Scientist: The target is a DUF4325 domain-containing protein from Acinetobacter: MSKTVMKINVARDFSKNPSGRYIKDGKTSGEVFLKNVLLPAVNTHDLVEIDFDGVRGYGSSFLEEAFGGFIRETKMTLVEFFKKVIIITKDPLLEQEIQGYLVDEVNRLKNP

The starting binder is a nanobody, numbered sequentially along its chain: DVQLVESGGGLVQPGGSLRLSCVASGFGIMLQILGWVRQAPGKGLEWVSDIWPLDITEYADSVKGRFAISRDNAKNTLYLQMNRLKPEDTAVYYCARHSGPFGLESLDGILIAGQGTQVTVSS

Predicted structure:
Amino acid sequence: MSKTVMKINVARDFSKNPSGRYIKDGKTSGEVFLKNVLLPAVNTHDLVEIDFDGVRGYGSSFLEEAFGGFIRETKMTLVEFFKKVIIITKDPLLEQEIQGYLVDEVNRLKNP
Amino acid sequence: DVQLVESGGGLVQPGGSLRLSCVASGFGIMLQILGWVRQAPGKGLEWVSDIWPLDITEYADSVKGRFAISRDNAKNTLYLQMNRLKPEDTAVYYCARHSGPFGLESLDGILIAGQGTQVTVSS
Repeated sequence: MSKTVMKINVARDFSKNPSGRYIKDGKTSGEVFLKNVLLPAVNTHDLVEIDFDGVRGYGSSFLEEAFGGFIRETKMTLVEFFKKVIIITKDPLLEQEIQGYLVDEVNRLKNP
Repeated sequence: DVQLVESGGGLVQPGGSLRLSCVASGFGIMLQILGWVRQAPGKGLEWVSDIWPLDITEYADSVKGRFAISRDNAKNTLYLQMNRLKPEDTAVYYCARHSGPFGLESLDGILIAGQGTQVTVSS
């Protein structure tokens, strides 16, 4: 079976300013990204590449729901996550936030 | 815009040491699986080592205990400390980023974007 890769550019394919946590907060919220973009991509492809180039701003609630929410839904370990999802950004603060949300949620699931 | 620029190679006697550097530009390295692959004269690519987010490291058996991979996220730089070098370590060393589901060991779906740096171990 051929390996398949989904490439997602957040700015082009979703929003240049993703913000908000839940669907009720708007069309560019973390829950919308998680349920309509990220989970479907992960469920239908061997690898998902998420590129934040071009994003002009983002909310912390967006990031936590998108990535912390992903761990809550899938129960993946960090090893499983990094084999499946590649995150591309030039912004070291974005990298730090995403890593923190992933680590925090994985740890929370281990120590309920 | 993606670049991986290797440096630090050279000519060294058996038993010697070298430290390779790889400066990344166009992307941050914190959330990446990065590593080193090498190509000896007349041979195919061989995986050497990789480093994962949170600094989890892996090594090929041929270099384990002699080589140490590390990175500095603030400098966007990957390193390979090579000790107790052998003539068999002679190769062009490439910095690589993983772009597939199986890690760098598979050599499948890797990104090599630099020219490499020559390491020659000879008397």

Every structure and outcome discussed here is computed rather than measured.

Which direction is binding predicted to move with Ile29His/His98Phe in the binder?

Colleague: Sharply downward. Originally, binder Ile29 only grazes target Glu95, and binder His98 only grazes target Ile86. The mutant cannot be placed reliably on the target, so there are no new contacts to inspect, and neither mutation can be singled out.

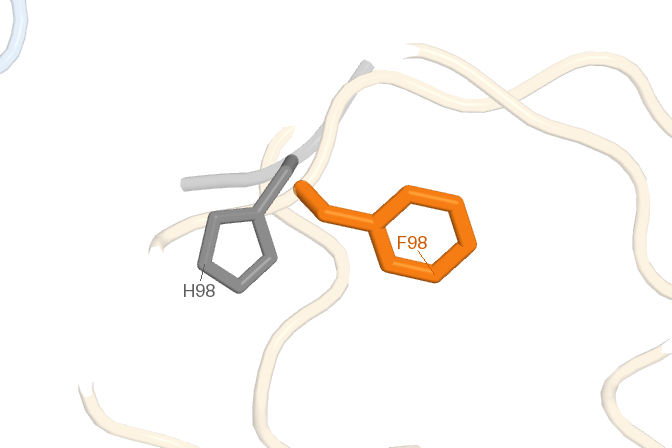
His98Phe is shown with the old side chain gray and the new one orange; target residues, blue in other close-ups, are too distant to appear. The close-ups each come from a single predicted structure, whose polar contacts are dashed; the description keeps to bonds found in a majority of the models.

Scientist: Is Gly28Ala/Gly100Tyr predicted to be a stronger binder than the incumbent, still our starting design, or a weaker one?

Colleague: A much weaker one. Binder Gly28 makes a backbone-to-backbone hydrogen bond with target loop residue Thr89, while binder Gly100 brushes target Leu47 and Lys83. Glycine permits turns that other residues resist, which may matter, but the mutant has no trustworthy bound structure to check.

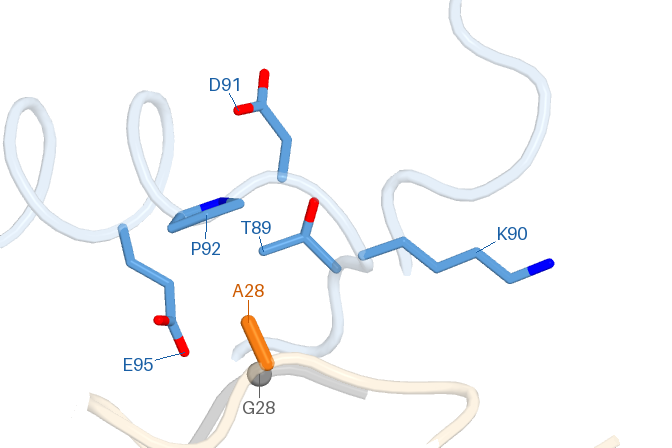
Gly28Ala is shown with target residues Thr89 through Pro92 and Glu95.

Scientist: Would you expect Ile29His alone to destabilise the complex?

Colleague: Yes, severely, and again no convincing binding arrangement emerges. This mutation is therefore damaging even without His98Phe. The faint contact of binder Ile29 with target Glu95 hardly explains that; perhaps the isoleucine supports the nanobody's first binding loop from within.

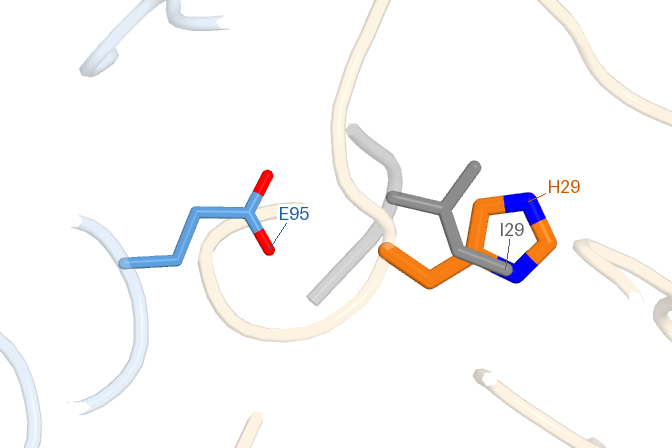
Ile29His is shown with target Glu95.

Scientist: Does Ile29Gln/Ile33Thr make the modelled binder stickier?

Colleague: No, far less sticky, with its placement left uncertain. In the incumbent, binder Ile33 rests against Phe82 on a target helix. Both mutations exchange hydrophobic side chains for polar ones, which could disturb that packing or the loop around binder position 29. Their effects cannot be separated.

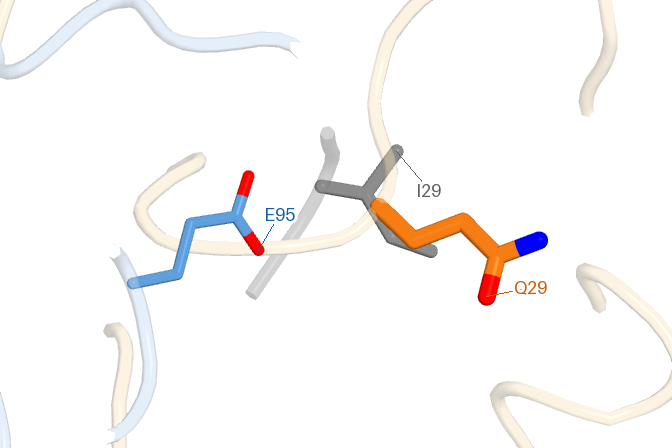
Ile29Gln is shown with target Glu95.

Scientist: What would you expect Gly26Glu/Pro101Leu to do to binding, if anything?

Colleague: Probably strengthen it, and this mutant becomes the incumbent. Binder Glu26 forms a salt bridge with target Lys90, which glycine scarcely reaches. Binder Leu101 keeps proline's contact with target Lys3 and also meets target Asp46. Either charge pairing or broader packing against the target's loops could account for the gain.

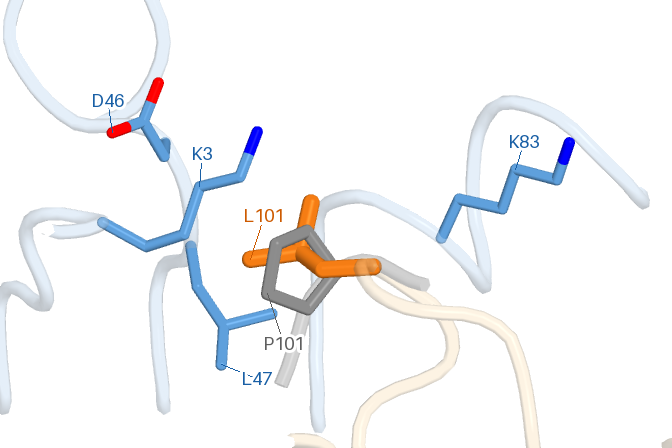
Pro101Leu is shown with target Lys3, Asp46, Leu47 and Lys83.

Scientist: From this new incumbent, which way does predicted binding move with Gly28Ala/Phe102Asn?

Colleague: Downward. Binder Ala28 retains the backbone bond to target Thr89 and adds packing against target Glu95, which also gains a hydrogen bond from the backbone of binder Leu31. However, binder Asn102 loses phenylalanine's contact with target Lys3. That loss may outweigh the additions, though alanine could carry its own cost.

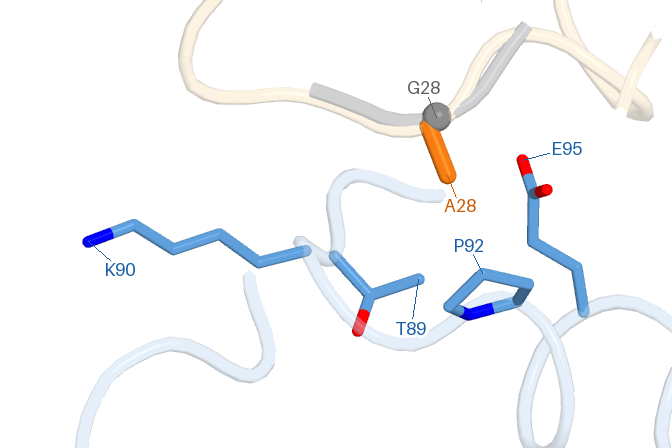
Gly28Ala is shown with target Thr89, Lys90, Pro92 and Glu95.

Scientist: Which better describes Leu54Ile in the predictions, a stronger binder than the incumbent or a weaker one?

Colleague: Neither; it is about equivalent, so leucine stays. Binder Leu54 lies against target helix residues Gln99 and Val103, whereas isoleucine, branching closer to the backbone, keeps only Gln99. The contact with target Val103 appears dispensable here.

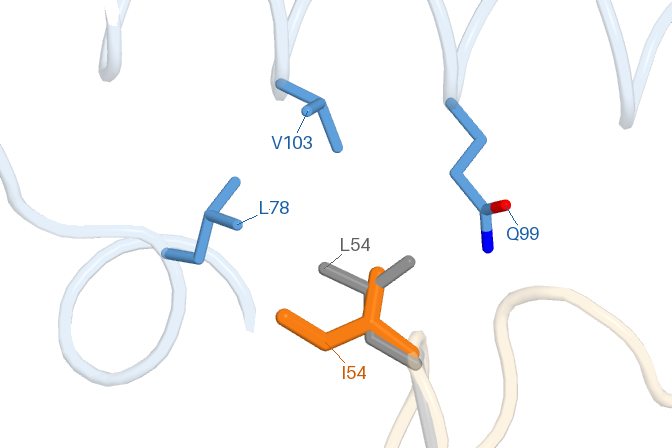
Leu54Ile is shown with target Leu78, Gln99 and Val103.

Scientist: Would you expect Glu26Asp to destabilise the complex?

Colleague: No, stability likely stays about the same, and glutamate is retained. The shorter binder Asp26 keeps the negative charge but loses the salt bridge to target Lys90. This suggests that the bridge itself contributes little, although it does not establish which mutation drives the earlier gain.

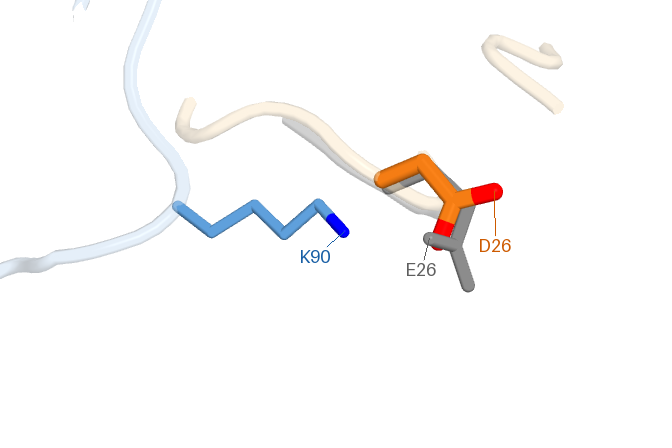
Glu26Asp is shown with target Lys90.

Scientist: Is Gly28Trp/Pro53Val predicted to make the binder stickier?

Colleague: No, much less sticky. In the incumbent, binder Gly28 bonds to the backbone of target Thr89, and binder Pro53 sits against target Phe82. A bulky tryptophan might crowd the first site, and removing proline's ring might loosen the second. With no dependable model of the mutant complex, both remain guesses.

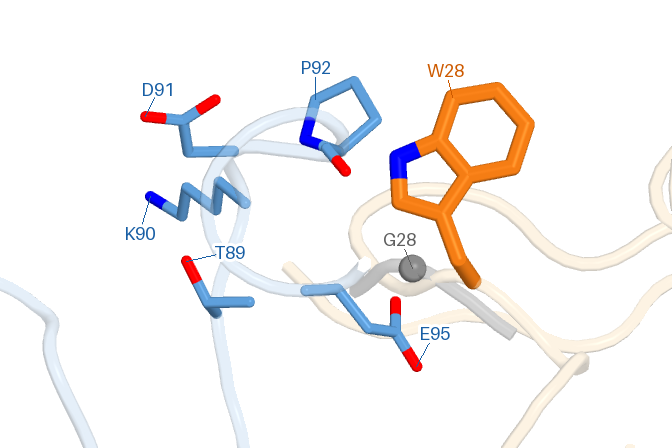
Gly28Trp is shown with target residues Thr89 through Pro92 and Glu95.

Scientist: What would you expect Leu101Tyr to do to binding strength?

Colleague: Probably nothing, so the incumbent stands. Like leucine, binder Tyr101 lies against target Lys3 and Asp46, and it adds a hydrogen bond to the aspartate. Such a bond may bring little net benefit because both partners must give up bonds to water.

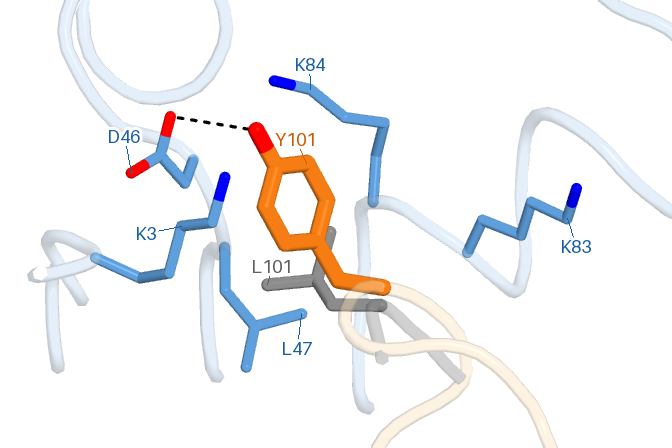
Leu101Tyr is shown with target Lys3, Asp46, Leu47, Lys83 and Lys84.

Scientist: Which direction does computed binding take with Ser99Tyr/Phe102Asp?

Colleague: Downward. Binder Tyr99 keeps serine's contact with target Leu47 and extends to target Lys3 and Ile86. But binder Asp102 finds no lasting partner, despite having a charge opposite to that of target Lys3, which phenylalanine contacts. Binder Leu101 also loses its packing against target Lys3 and Asp46, suggesting that this loop sits less well overall.

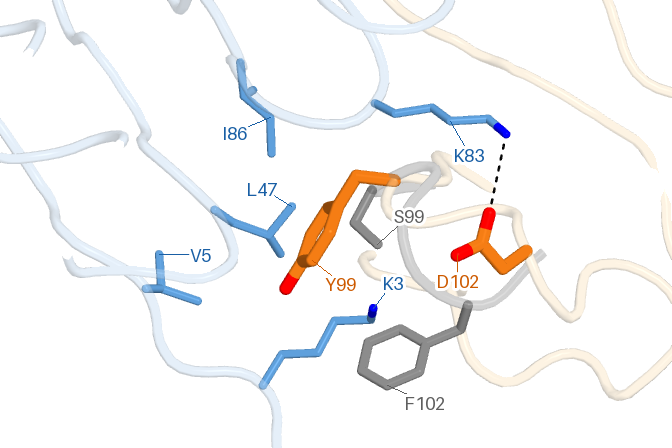
Ser99Tyr/Phe102Asp is shown with target Lys3, Val5, Leu47, Lys83 and Ile86.

Scientist: Should we expect Glu105Gly to give a stronger binder than the incumbent, or a weaker one?

Colleague: A stronger one, and the mutation is carried forward. Neither residue at binder position 105 touches the target consistently, so contacts do not explain the result. Removing a charge or freeing the backbone might help the third binding loop settle.

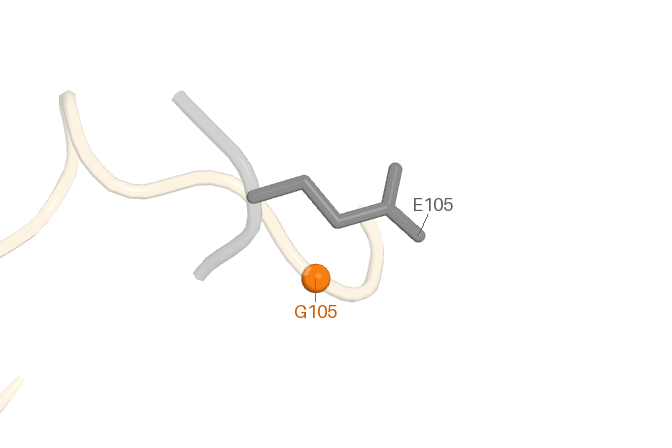
Glu105Gly is shown with no target residue near enough to draw.

Scientist: Would you expect Phe27Leu to destabilise that complex?

Colleague: No, the complex is likely stabilised, making this the incumbent. Binder Phe27 only skims target Ile88, Thr89 and Lys90, whereas leucine packs against Ile88 on a target strand. The smaller, branched side chain may fit that hydrophobic neighbour better than a flat ring does.

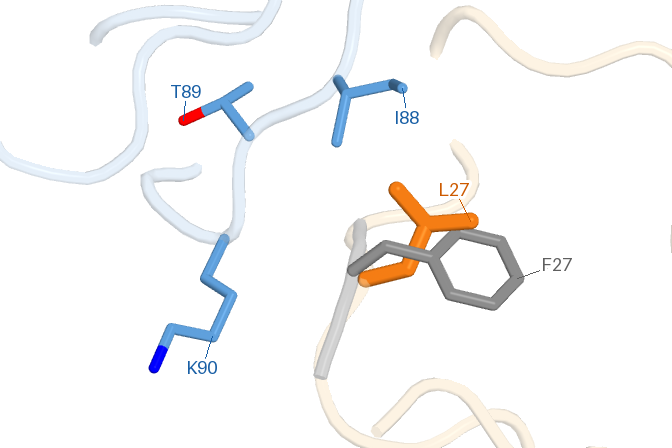
Phe27Leu is shown with target Ile88, Thr89 and Lys90.

Scientist: Does Gln32Asn/Trp52Phe make the binder stickier in the predictions?

Colleague: No, far less sticky. Binder Gln32 hydrogen-bonds to the backbone of target Ile87; asparagine, a carbon shorter, loses that bond and merely brushes target Ile86 and Ile87. Binder Trp52 covers target Val79, Phe82 and Lys83, while phenylalanine misses Phe82. Binder Ser99 gains contact with target Leu47, but that apparently cannot offset the lost reach.

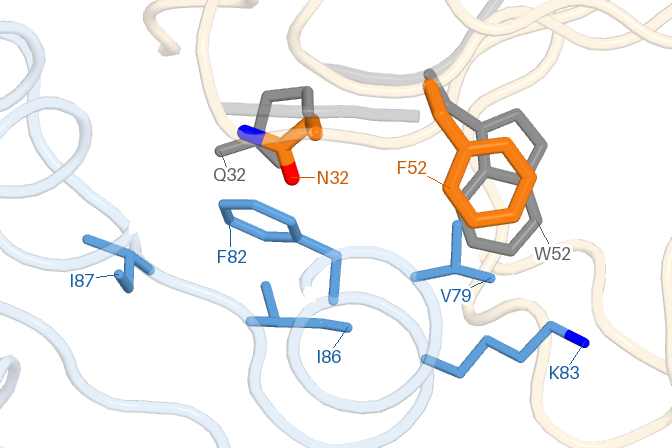
Gln32Asn/Trp52Phe is shown with target Val79, Phe82, Lys83, Ile86 and Ile87.

Scientist: What effect on binding, if any, would you expect from Leu27Asn/Gly28Arg?

Colleague: Probably a weakening. Binder Asn27 still meets target Ile88. Binder Arg28 keeps the backbone bond to target Thr89, lies along target Thr89 through Pro92, and forms a salt bridge with target Glu95. Binder Leu101 even gains contact with target Leu47. These additions do not explain the decline; a polar amide against isoleucine, or the loss of glycine's flexibility, might.

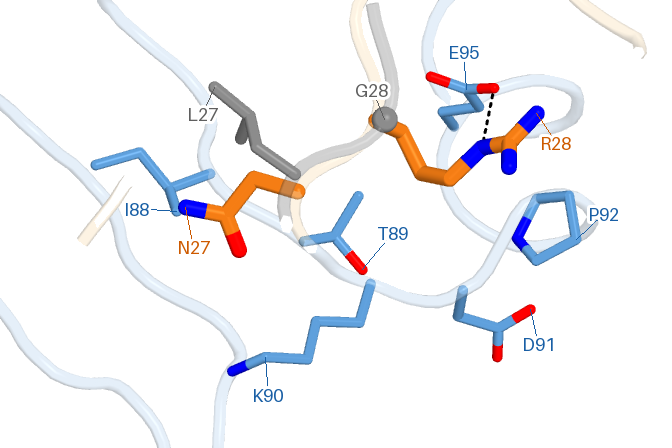
Leu27Asn/Gly28Arg is shown with target residues Ile88 through Pro92 and Glu95.

Scientist: Which way is binding predicted to go with Leu101Thr?

Colleague: Downward. Binder Thr101 keeps contact with target Lys3, trades target Asp46 for Leu47, and hydrogen-bonds to the backbone of target Lys83. Since leucine and tyrosine fare alike, a larger side chain spanning target Lys3 and Asp46 seems more useful than an extra hydrogen bond.

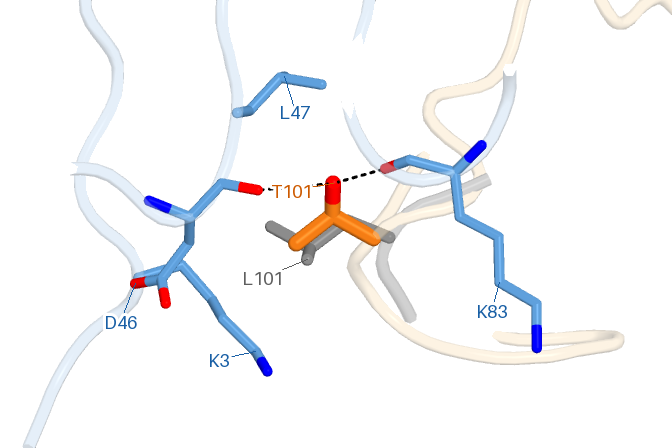
Leu101Thr is shown with target Lys3, Asp46, Leu47 and Lys83.

Scientist: Is Leu101Asp modelled as a stronger binder than the incumbent, or a weaker one?

Colleague: A far weaker one. Binder Asp101 forms a salt bridge with target Lys3, and binder Ser99 picks up target Leu47, but leucine's packing is gone. The new negative charge may also repel target Asp46, which could explain why aspartate fares worse than threonine.

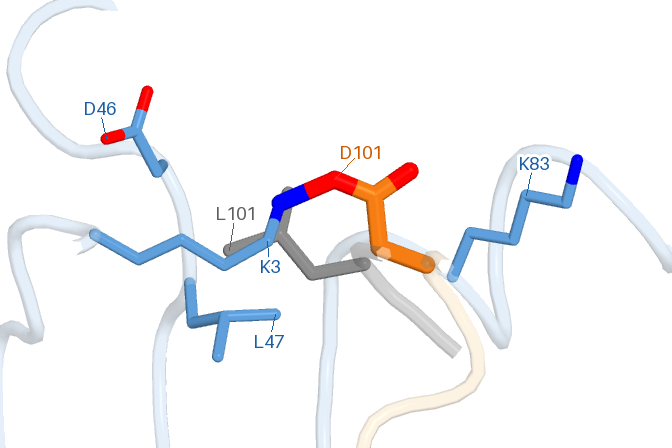
Leu101Asp is shown with target Lys3, Asp46, Leu47 and Lys83.

Scientist: Would you expect Trp52Phe alone to destabilise the complex?

Colleague: Yes, it is likely destabilised. Binder Phe52 holds on to target Val79 and Phe82 but loses Lys83, so the smaller ring seems unable to cover the whole helical patch. The decline is less than with Gln32Asn/Trp52Phe, implying that shortening binder Gln32 adds its own harm in that pair.

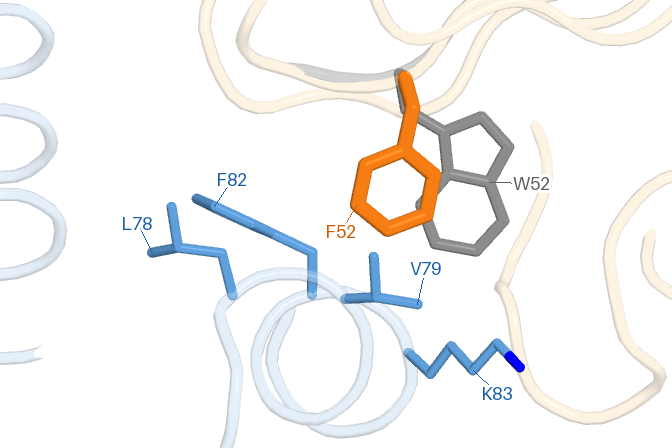
Trp52Phe is shown with target Leu78, Val79, Phe82 and Lys83.

Scientist: Which design comes out best overall?

Colleague: The one carrying Gly26Glu/Phe27Leu/Pro101Leu/Glu105Gly, which has a confidently modelled interface and is predicted to bind far better than the starting design.

Its sequence is: DVQLVESGGGLVQPGGSLRLSCVASELGIMLQILGWVRQAPGKGLEWVSDIWPLDITEYADSVKGRFAISRDNAKNTLYLQMNRLKPEDTAVYYCARHSGLFGLGSLDGILIAGQGTQVTVSS

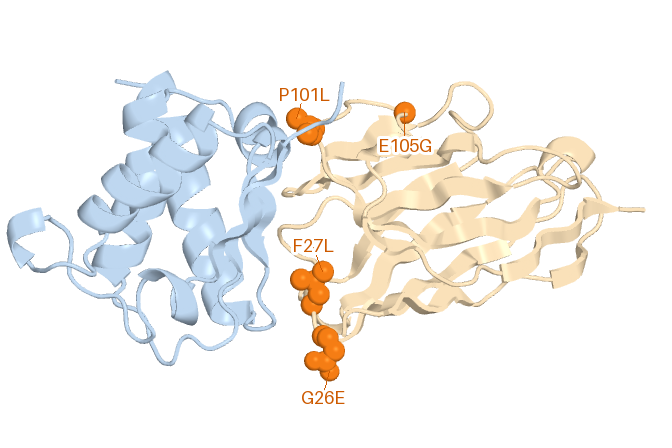
The whole final complex is shown with the target pale blue, the binder pale orange and the side chains that differ from the start as orange spheres.

Scientist: What does this target want from a binder?

Colleague: The predictions favor hydrophobic coverage of its helices. Binder Met30 lies against target Glu95, Gln96 and Gln99, while binder Leu31 reaches target Phe82, Ile87 and Ile98, among others. Binder Trp52 and Pro53 also meet target Phe82, with the broad tryptophan ring preferred to phenylalanine. Either leucine or isoleucine serves at binder position 54.

They also favor hydrogen bonds to the target's backbone, from binder Gly28 to target Thr89 and from the long amide side chain of binder Gln32 to target Ile87. Nearby, binder Leu27 suits target Ile88, and either acidic residue serves at binder position 26. In the binder's third loop, the preference is for leucine or tyrosine at 101, spanning target Lys3 and Asp46, for glycine over glutamate at 105, and probably for phenylalanine at 102.

On the binder, the predictions argue against polar replacements for Ile29, shorter side chains at 32 and 52, and small polar or acidic residues at 101. Keeping Gly28 looks prudent, although its replacements all come paired with other mutations. An added salt bridge or hydrogen bond is no guarantee of better predicted binding, especially when it comes at the cost of packing.